Mutating an antibody Fv against UPF0178 protein 1650

The starting design is an antibody Fv that sits across helices and neighboring loops of its target, UPF0178 protein 1650 from Syntrophomonadaceae. All structures and binding effects here are predicted, not measured. Numbering runs sequentially along each chain.

Target: MKIIVDADACPVKGIIEEMAAGAGLELIMVSNYHHMIRSNYARVVIVDGSSQSADITIANLTQKGDIIVTQDYGLAALVLAKNAHCIHPQGQIYSLDNIDGLLSQRYVHQKARQAGKRITNPRKRQAQDDIRFKKNLGRLMVEANNN

Starting design: VH: EVQLVQSGPELKKPGASVKVSCKASGYTFTNYQINWVRQAPGQGLEWMGWINAYNSNPTYADDFKGRFVFSLDTSVSTAYLQISSLKAEDTAVYYCERNLNTDNWGQGTLVTVSS VL: DIQVTQSPSSLSASVGDRVTITCITSTDIFILLNWYQQKPGKVPKLLISGASILQPGVPSRFSGSGSGTDFTLTISSLQPEDVATYYCLQYLTKPLTFGQGTKVEIK

Modelled complex:
Amino acid sequence: MKIIVDADACPVKGIIEEMAAGAGLELIMVSNYHHMIRSNYARVVIVDGSSQSADITIANLTQKGDIIVTQDYGLAALVLAKNAHCIHPQGQIYSLDNIDGLLSQRYVHQKARQAGKRITNPRKRQAQDDIRFKKNLGRLMVEANNN
Amino acid sequence: EVQLVQSGPELKKPGASVKVSCKASGYTFTNYQINWVRQAPGQGLEWMGWINAYNSNPTYADDFKGRFVFSLDTSVSTAYLQISSLKAEDTAVYYCERNLNTDNWGQGTLVTVSS
Amino acid sequence: DIQVTQSPSSLSASVGDRVTITCITSTDIFILLNWYQQKPGKVPKLLISGASILQPGVPSRFSGSGSGTDFTLTISSLQPEDVATYYCLQYLTKPLTFGQGTKVEIK
């Protein structure tokens, strides 16, 4: 079991590194060449600048029981179908129960923007987001080991 | 099968140096870190730090910054602990360990420092 | 650093007794705590990971519970082969911190 991070816009890379290292878990960070990610612990996999290249790479690396960290609901749906775990950097755990609703909301927001309608901006990250992420990542790390 | 096999016991005088080895097998060595744990005679377990086998970056607990050096030779899947300027209080069993969520400990290496 | 206070430091009990060992941490570590058994002259052995997950080959009389700051290892019916020192370890953040140990003996 390993942790794979969609690293290009991930605000919790430091938290993930510390927790993965403490637990002795393999950590892979997938990043495009525009972002020059460096890590003291993780294996960094560099892909070309397209978001599809990162998603394809993460999907190909994903095995049953792995933990994927991503903001991309489409990628989340793909890795859940491979019986992996998936968590948002704000701490929400993706599941088959909630992913359809999240994908539908994303689609509605895209259609509203194409029509020029205003939608609410994502809220700023708060200290409670880090705490929620730590707790939920910790839960997934323990559950994935209990396969 | 994951195995960690450590070098044999060492008897040293104060001021000398020692290098303990930890040879790993049964997994991809560069994918995981190696922890070092000390146990002085009759005492508890003490985390010394780890070394990342992918990039050879060590992390030390504060009490082990200085005379204690972690290193690797990835060509032979081996981690090393070097202790310089040995003191009597360095007398302990030194363990290497791979993954805190699985049971992969080396057998321990007793280092005895006496005058 | 996260402080880990283990109690009791030692205990003596009869075969068949229920034994409880406690670890208390100075900050919330959620469930990121392991329990180890070290028999005299042996290497440590992982009994319980993630506060409550019993490791393969560990007898079912061992159990772990707790989250946050208060954690418990329970031996439901102490056996002669359970004579050992028991340690907890927090692994939420560096430095990783062991409890000081609990030595368990038979009366």
């Amino acid at each position: 079991m390993k942790i794979i991070v969609d690293a290009d816009a991930c605000p919790v890379k430091g938290i993930i590194e510390e927790m993965a290292a403490g637990a002795g878990l393999e950590l892979i960070m997938v990043s495009n060449y525009h972002h020059m990610i460096r890590s003291n612990y993780a294996r960094v996999v560099i892909v070309d600048g397209s978001s599809q290249s990162a998603d394809i790479t993460i999907a190909n690396l994903t095995q049953k029981g792995d933990i994927i960290v991503t903001q991309d609901y489409g990628l989340a749906a793909l890795v859940l179908a491979k019986n992996a775990h998936c968590i948002h950097p704000q701490g929400q755990i993706y599941s088959l129960d909630n992913i359809d609703g999240l994908l539908s909301q994303r689609y509605v927001h895209q259609k509203a923007r194409q029509a020029g309608k205003r939608i609410t901006n994502p809220r700023k990250r708060q200290a409670q987001d880090d705490i929620r992420f730590k707790k939920n990542l910790g839960r997934l790390m323990v559950e994935a080991n209990n396969n | 099968e994951v195995q960690l096999v450590q070098s044999g016991p060492e008897l040293k005088k104060p001021g000398a140096s020692v290098k303990v080895s930890c040879k790993a097998s049964g997994y991809t060595f560069t994918n995981y870190q190696i922890n070092w744990v000390r146990q002085a005679p009759g005492q508890g377990l003490e985390w010394m730090g780890w070394i990342n086998a992918y990039n050879s970056n060590p992390t030390y607990a504060d009490d082990f910054k200085g005379r204690f050096v972690f290193s690797l030779d990835t060509s032979v899947s081996t981690a090393y602990l070097q202790i310089s300027s040995l003191k009597a209080e360095d007398t302990a069993v030194y363990y290497c360990e791979r993954n805190l969520n699985t049971d992969n400990w080396g057998q321990g290496t007793l280092v005895t420092v006496s005058s | 650093d996260i402080q880990v206070t283990q109690s009791p430091s030692s205990l003596s009990a009869s075969v068949g007794d229920r034994v409880t060992i406690t670890c208390i941490t100075s900050t919330d570590i959620f469930i990121l705590l392991n329990w180890y058994q070290q028999k005299p002259g042996k290497v440590p052995k992982l009994l319980i990971s993630g506060a409550s997950i019993l490791q393969p080959g560990v007898p079912s009389r061992f159990s772990g519970s707790g989250s946050g700051t208060d954690f418990t290892l329970t031996i439901s019916s102490l056996q002669p082969e359970d004579v050992a020192t028991y340690y907890c370890l927090q692994y939420l953040t560096k430095p990783l911190t062991f409890g000081q140990g609990t030595k368990v003996e038979i009366k």

Heavy Q33, N52 and N55 hydrogen-bond to the target backbone at A21, N40 and Y41, while heavy Y54 rests on target R43. Light Y91, L92 and T93 cover the target helix spanning E18 to A23. Light F30, I31, L32 and I53 line another target helix, from K135 to N146. This design is the first lead.

Q: Quick check on light G50T/I53H: gain, loss or wash?

A: A large predicted loss. In CDR-L2, G50 grazes target V142 and I53 lies against target N146, but the variant has no reliable pose. Threonine may crowd the helix, or histidine may fit it poorly.

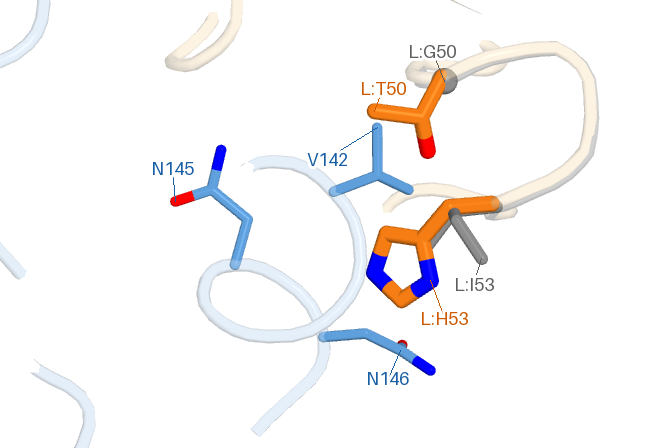
Light G50T/I53H overlaid on the earlier pose near target V142, N145 and N146, with old side chains gray, new ones orange and target residues blue. The close-ups each come from a single predicted structure, whose polar contacts are dashed; the text counts only contacts that most of the models share.

Q: Does light Y91K/L92E retain, exceed or fall short of the current lead's binding?

A: It is predicted to fall far short. These CDR-L3 residues cover target G22, A23 and M19, and no convincing complex forms without them. That nonpolar patch probably offers little to offset burying charges.

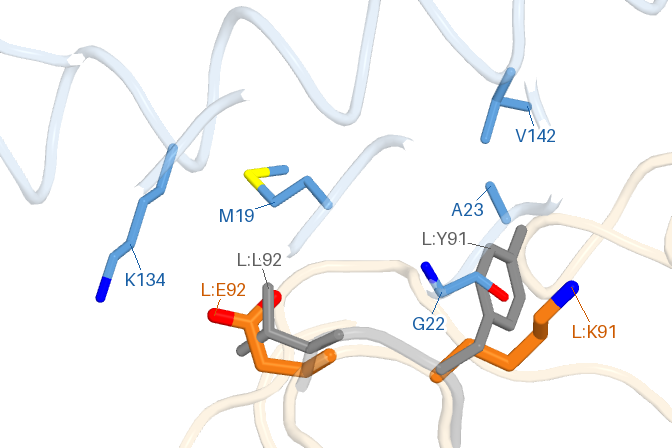
Light Y91K/L92E overlaid on the earlier pose near target M19, G22 and A23.

Q: Is heavy Y32S with light Y91D likely to make the binder stickier?

A: No, likely far less sticky. Heavy Y32 in CDR-H1 only brushes target G24, whereas light Y91 covers target G22 and A23. The variant finds no settled position. A charge at light 91 is again suspect, though serine may contribute.

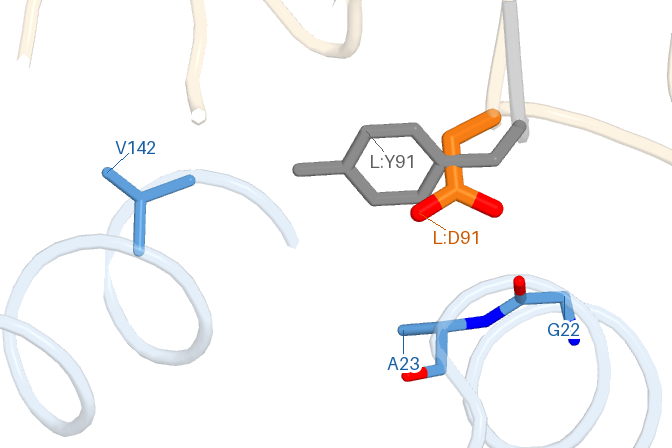
Light Y91D overlaid on the earlier pose near target G22, A23 and V142.

Q: Suppose only improvements are worth making. Does heavy Y54H with light Y91F qualify?

A: It qualifies: predicted binding rises, and this becomes the current lead. Heavy H54 in CDR-H2 still meets target R43, and light F91 still covers target G22 and A23. Shedding a hydroxyl may suit that nonpolar spot, but the unchanged contacts cannot say which mutation helps.

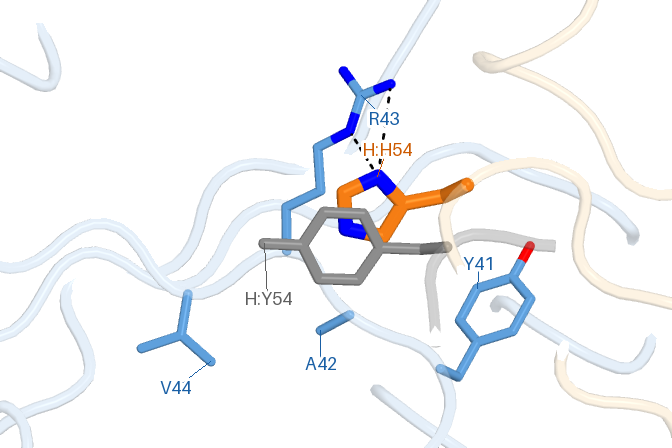
Heavy Y54H beside target Y41, A42 and R43.

Q: Is heavy N101G with light F91Y worse at binding than the current lead?

A: Yes, far worse by prediction. The backbone of heavy N101 in CDR-H3 hydrogen-bonds to target N145, whereas glycine only skims target A23 and N145. Light Y91 keeps the contacts of F91. Glycine may loosen the loop, although restoring the hydroxyl could also cost something.

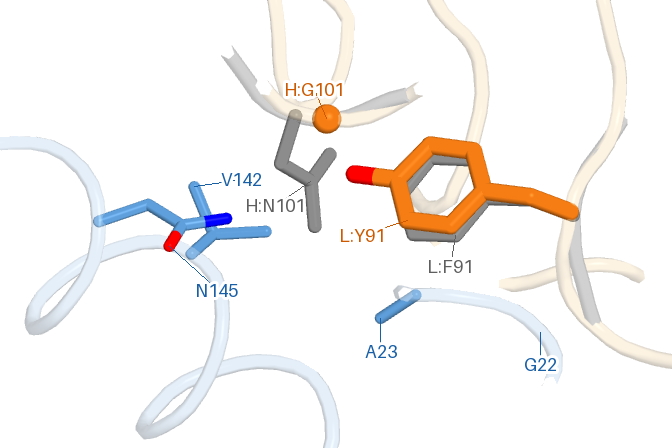
Heavy N101G and light F91Y near target G22, A23 and N145.

Q: How does heavy H54Y with light G50A compare with the current lead?

A: It probably underperforms by a wide margin. Heavy H54 meets target R43 and light G50 grazes target V142, but the variant cannot be placed reliably. Since the starting design docks with tyrosine at heavy 54, suspicion falls on alanine, whose methyl may lack room.

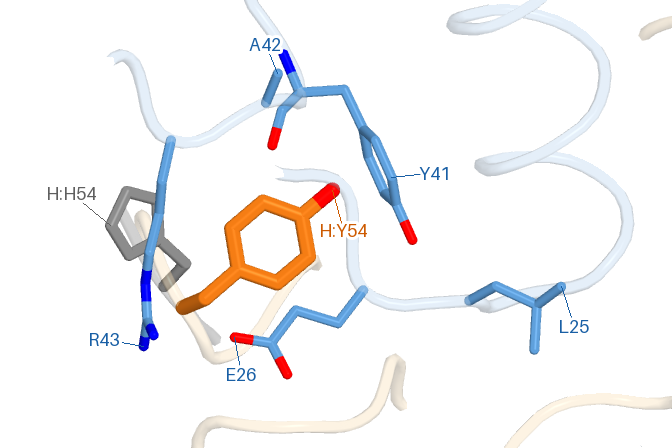
Heavy H54Y overlaid on the earlier pose near target Y41, A42 and R43.

Q: Light G50I/L96Q: gain, loss or wash?

A: A large computed loss, with no dependable pose. G50 and the CDR-L3 residue L96 make only glancing contact with target V142 and G22, respectively. Branched isoleucine may crowd the site, while polar glutamine may disturb packing between the antibody chains.

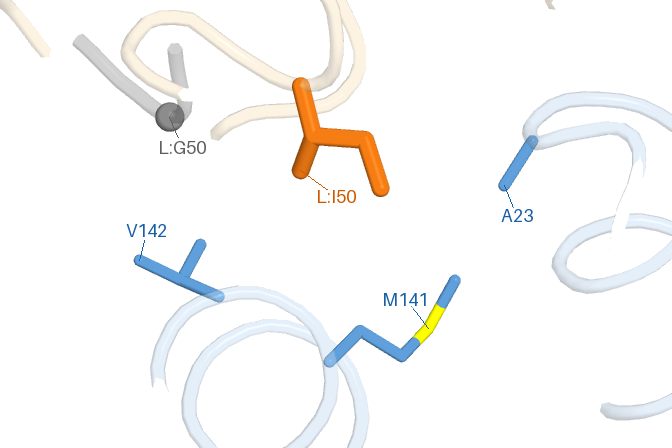
Light G50I near target A23, M141 and V142.

Q: Does heavy N99D match, beat or trail the current lead?

A: It trails far behind in predicted binding. N99 in CDR-H3 sits against target G24, and this mutation alone leaves the pose uncertain. Aspartate has nearly the same shape, but is negative and lacks a side-chain hydrogen-bond donor, probably a poor match for nearby backbone carbonyls.

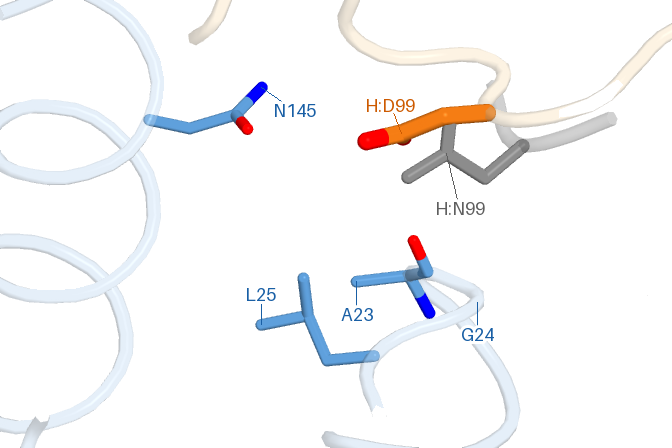
Heavy N99D near target A23, G24 and L25.

Q: Would heavy N99D with light G50S make the binder stickier?

A: No, it is expected to be much less sticky. No trustworthy pose replaces the contacts of heavy N99 with target G24 and light G50 with target V142. N99D does this alone, so the variant says little about serine.

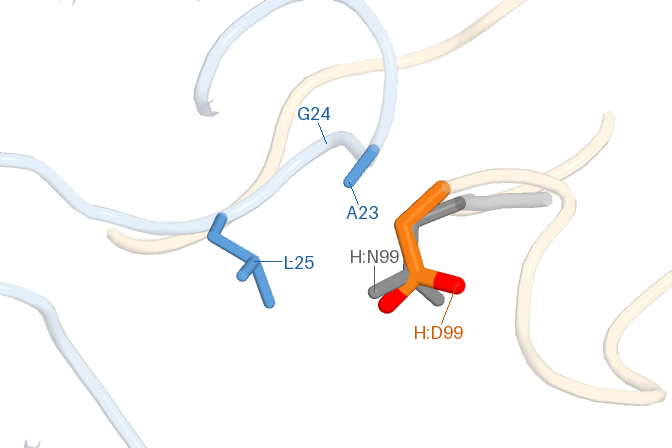
Heavy N99D overlaid on the earlier pose near target A23, G24 and L25.

Q: If the bar is improved binding, does light L32N clear it?

A: No, predicted binding drops sharply. L32 in CDR-L1 lies over target G138, and the variant has no clear docking position. Leucine plausibly fills the hollow that glycine leaves on the helix, a job unsuited to a smaller polar amide.

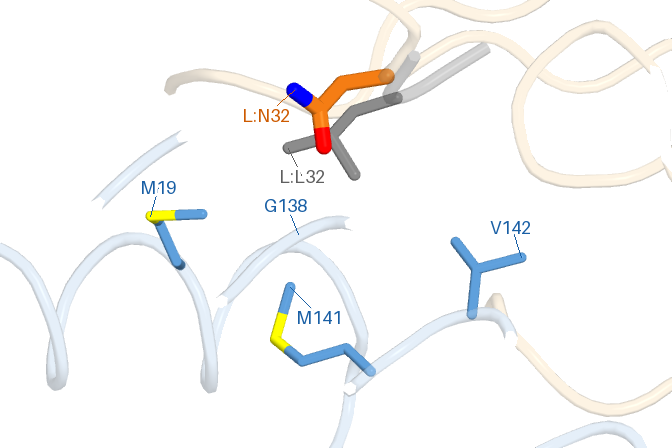
Light L32N overlaid on the earlier pose near target G138, M141 and V142.

Q: Is light L92P a poorer binder than the current lead?

A: Yes, it is predicted to be poorer. Proline keeps leucine's contact with target M19 and adds target G22. Light D28 gains a salt bridge to target K135, and light F30 trades target K134 for R139. However, light F91 leaves target G22, and heavy N31 loses a hydrogen bond to target R43. The rigid ring may shift the whole fit.

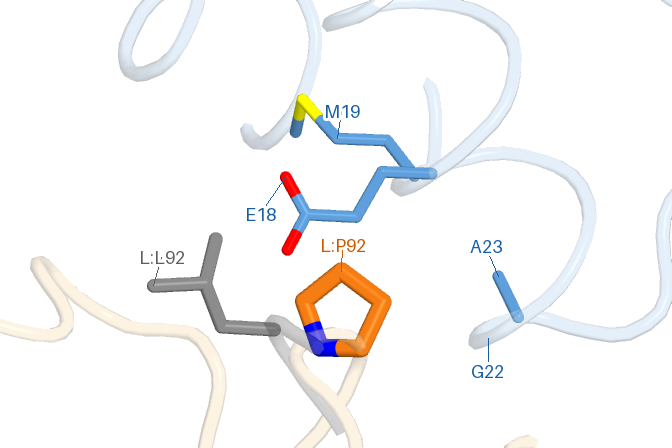
Light L92P near target E18, M19 and G22.

Q: How does heavy N52Q fare against the current lead?

A: It probably outperforms it, and becomes the current lead. Both CDR-H2 amides lie against target Y41 and hydrogen-bond to its backbone. Glutamine's extra reach may ease the geometry, though the contacts themselves show no difference.

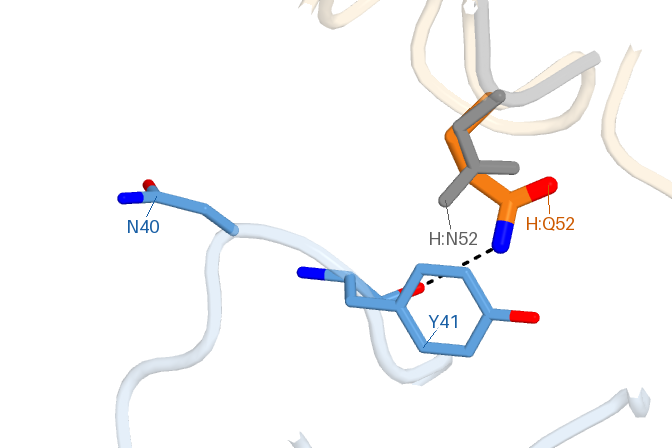
Heavy N52Q beside target N40 and Y41.

Q: Is heavy N57A/N99R a gain, a loss or a wash?

A: A predicted gain, and both mutations carry forward. In CDR-H2, A57 rests against target N40, giving up asparagine's hydrogen bond to that backbone. R99 bonds to the target backbone at G22, replacing asparagine's bond and packing at G24. Arginine's long reach and donor groups may suit these carbonyls, but neither mutation is tested alone.

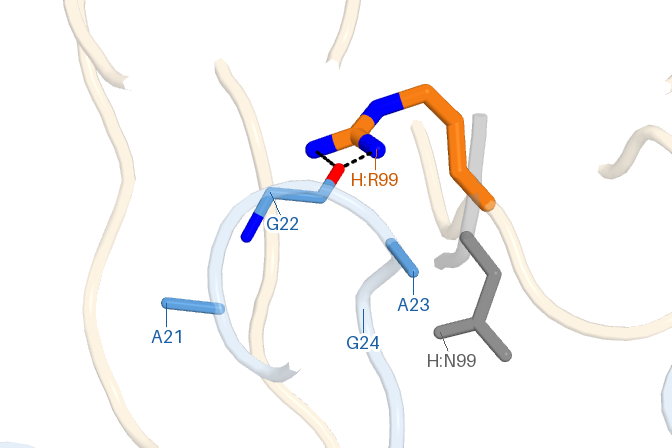
Heavy N99R near target G22, A23 and G24.

Q: Does heavy Q33E/R99N retain, exceed or fall short of the current lead's binding?

A: Modelled binding falls far short. Q33 in CDR-H1 hydrogen-bonds to the backbone of target A21 and lies against G24 and Y41, while glutamate scarcely reaches them. N99 bonds to the target backbone at A23 and G24 instead of G22. Despite some new contacts elsewhere, heavy T30 and H54 lose target R43. Earlier leads tolerate N99, so exchanging the Q33 donor for a negative charge is the likelier cause.

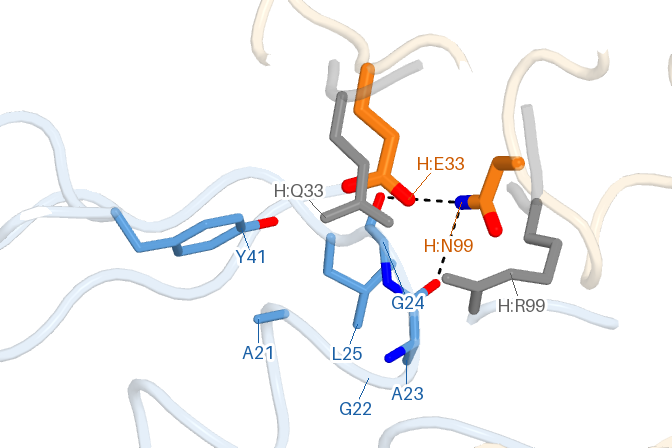
Heavy Q33E/R99N near target A21, G22, G24 and Y41.

Q: Is heavy Y32K with light L96H likely to make the binder stickier?

A: No, likely much less sticky, with no credible pose. Heavy Y32 and light L96 just skim target G24 and G22, respectively, so lost contacts explain little. They may instead support the binding loops.

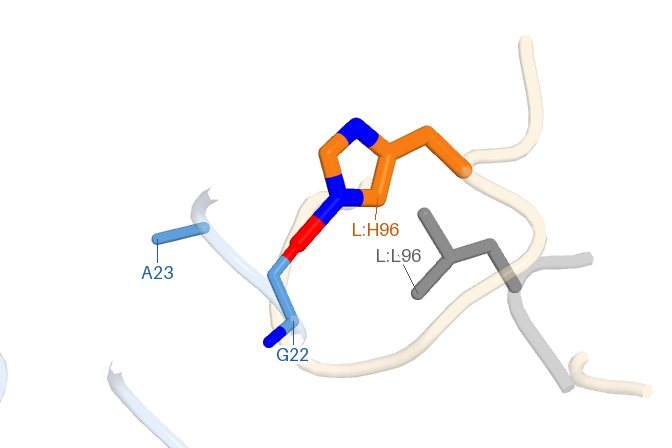
Light L96H near target G22 and A23.

The best design carries heavy N52Q/Y54H/N57A/N99R and light Y91F. It is predicted to bind far better than the start, with a confidently modelled interface.

Final design: VH: EVQLVQSGPELKKPGASVKVSCKASGYTFTNYQINWVRQAPGQGLEWMGWIQAHNSAPTYADDFKGRFVFSLDTSVSTAYLQISSLKAEDTAVYYCERRLNTDNWGQGTLVTVSS VL: DIQVTQSPSSLSASVGDRVTITCITSTDIFILLNWYQQKPGKVPKLLISGASILQPGVPSRFSGSGSGTDFTLTISSLQPEDVATYYCLQFLTKPLTFGQGTKVEIK

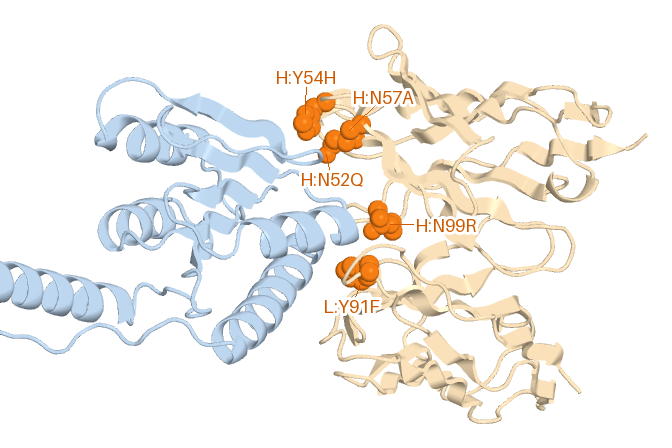
The final complex, with the target pale blue, the binder pale orange and side chains that differ from the start as orange spheres.

The predictions favor hydrogen-bond donors facing the target backbone: heavy Q33 at A21, R99 at G22, Q52 and H54 at Y41, and N55 at N40. On the target helices they favor nonpolar cover: light F91 over G22 and A23, L92 on M19, L32 over G138 and M141, and F30, I31 and I53 along the stretch from I131 to N146. Polar groups secure the edges, with light T93 at target E18, the heavy N101 backbone at target N145, and light S49 and Q55 at target N146.

Single mutations argue against aspartate at heavy 99, asparagine at light 32 and proline at light 92. Paired mutations argue less firmly against glutamate at heavy 33, glycine at heavy 101, charges at light 91 and 92, anything larger than glycine at light 50, and polar replacements for heavy Y32 or light L96.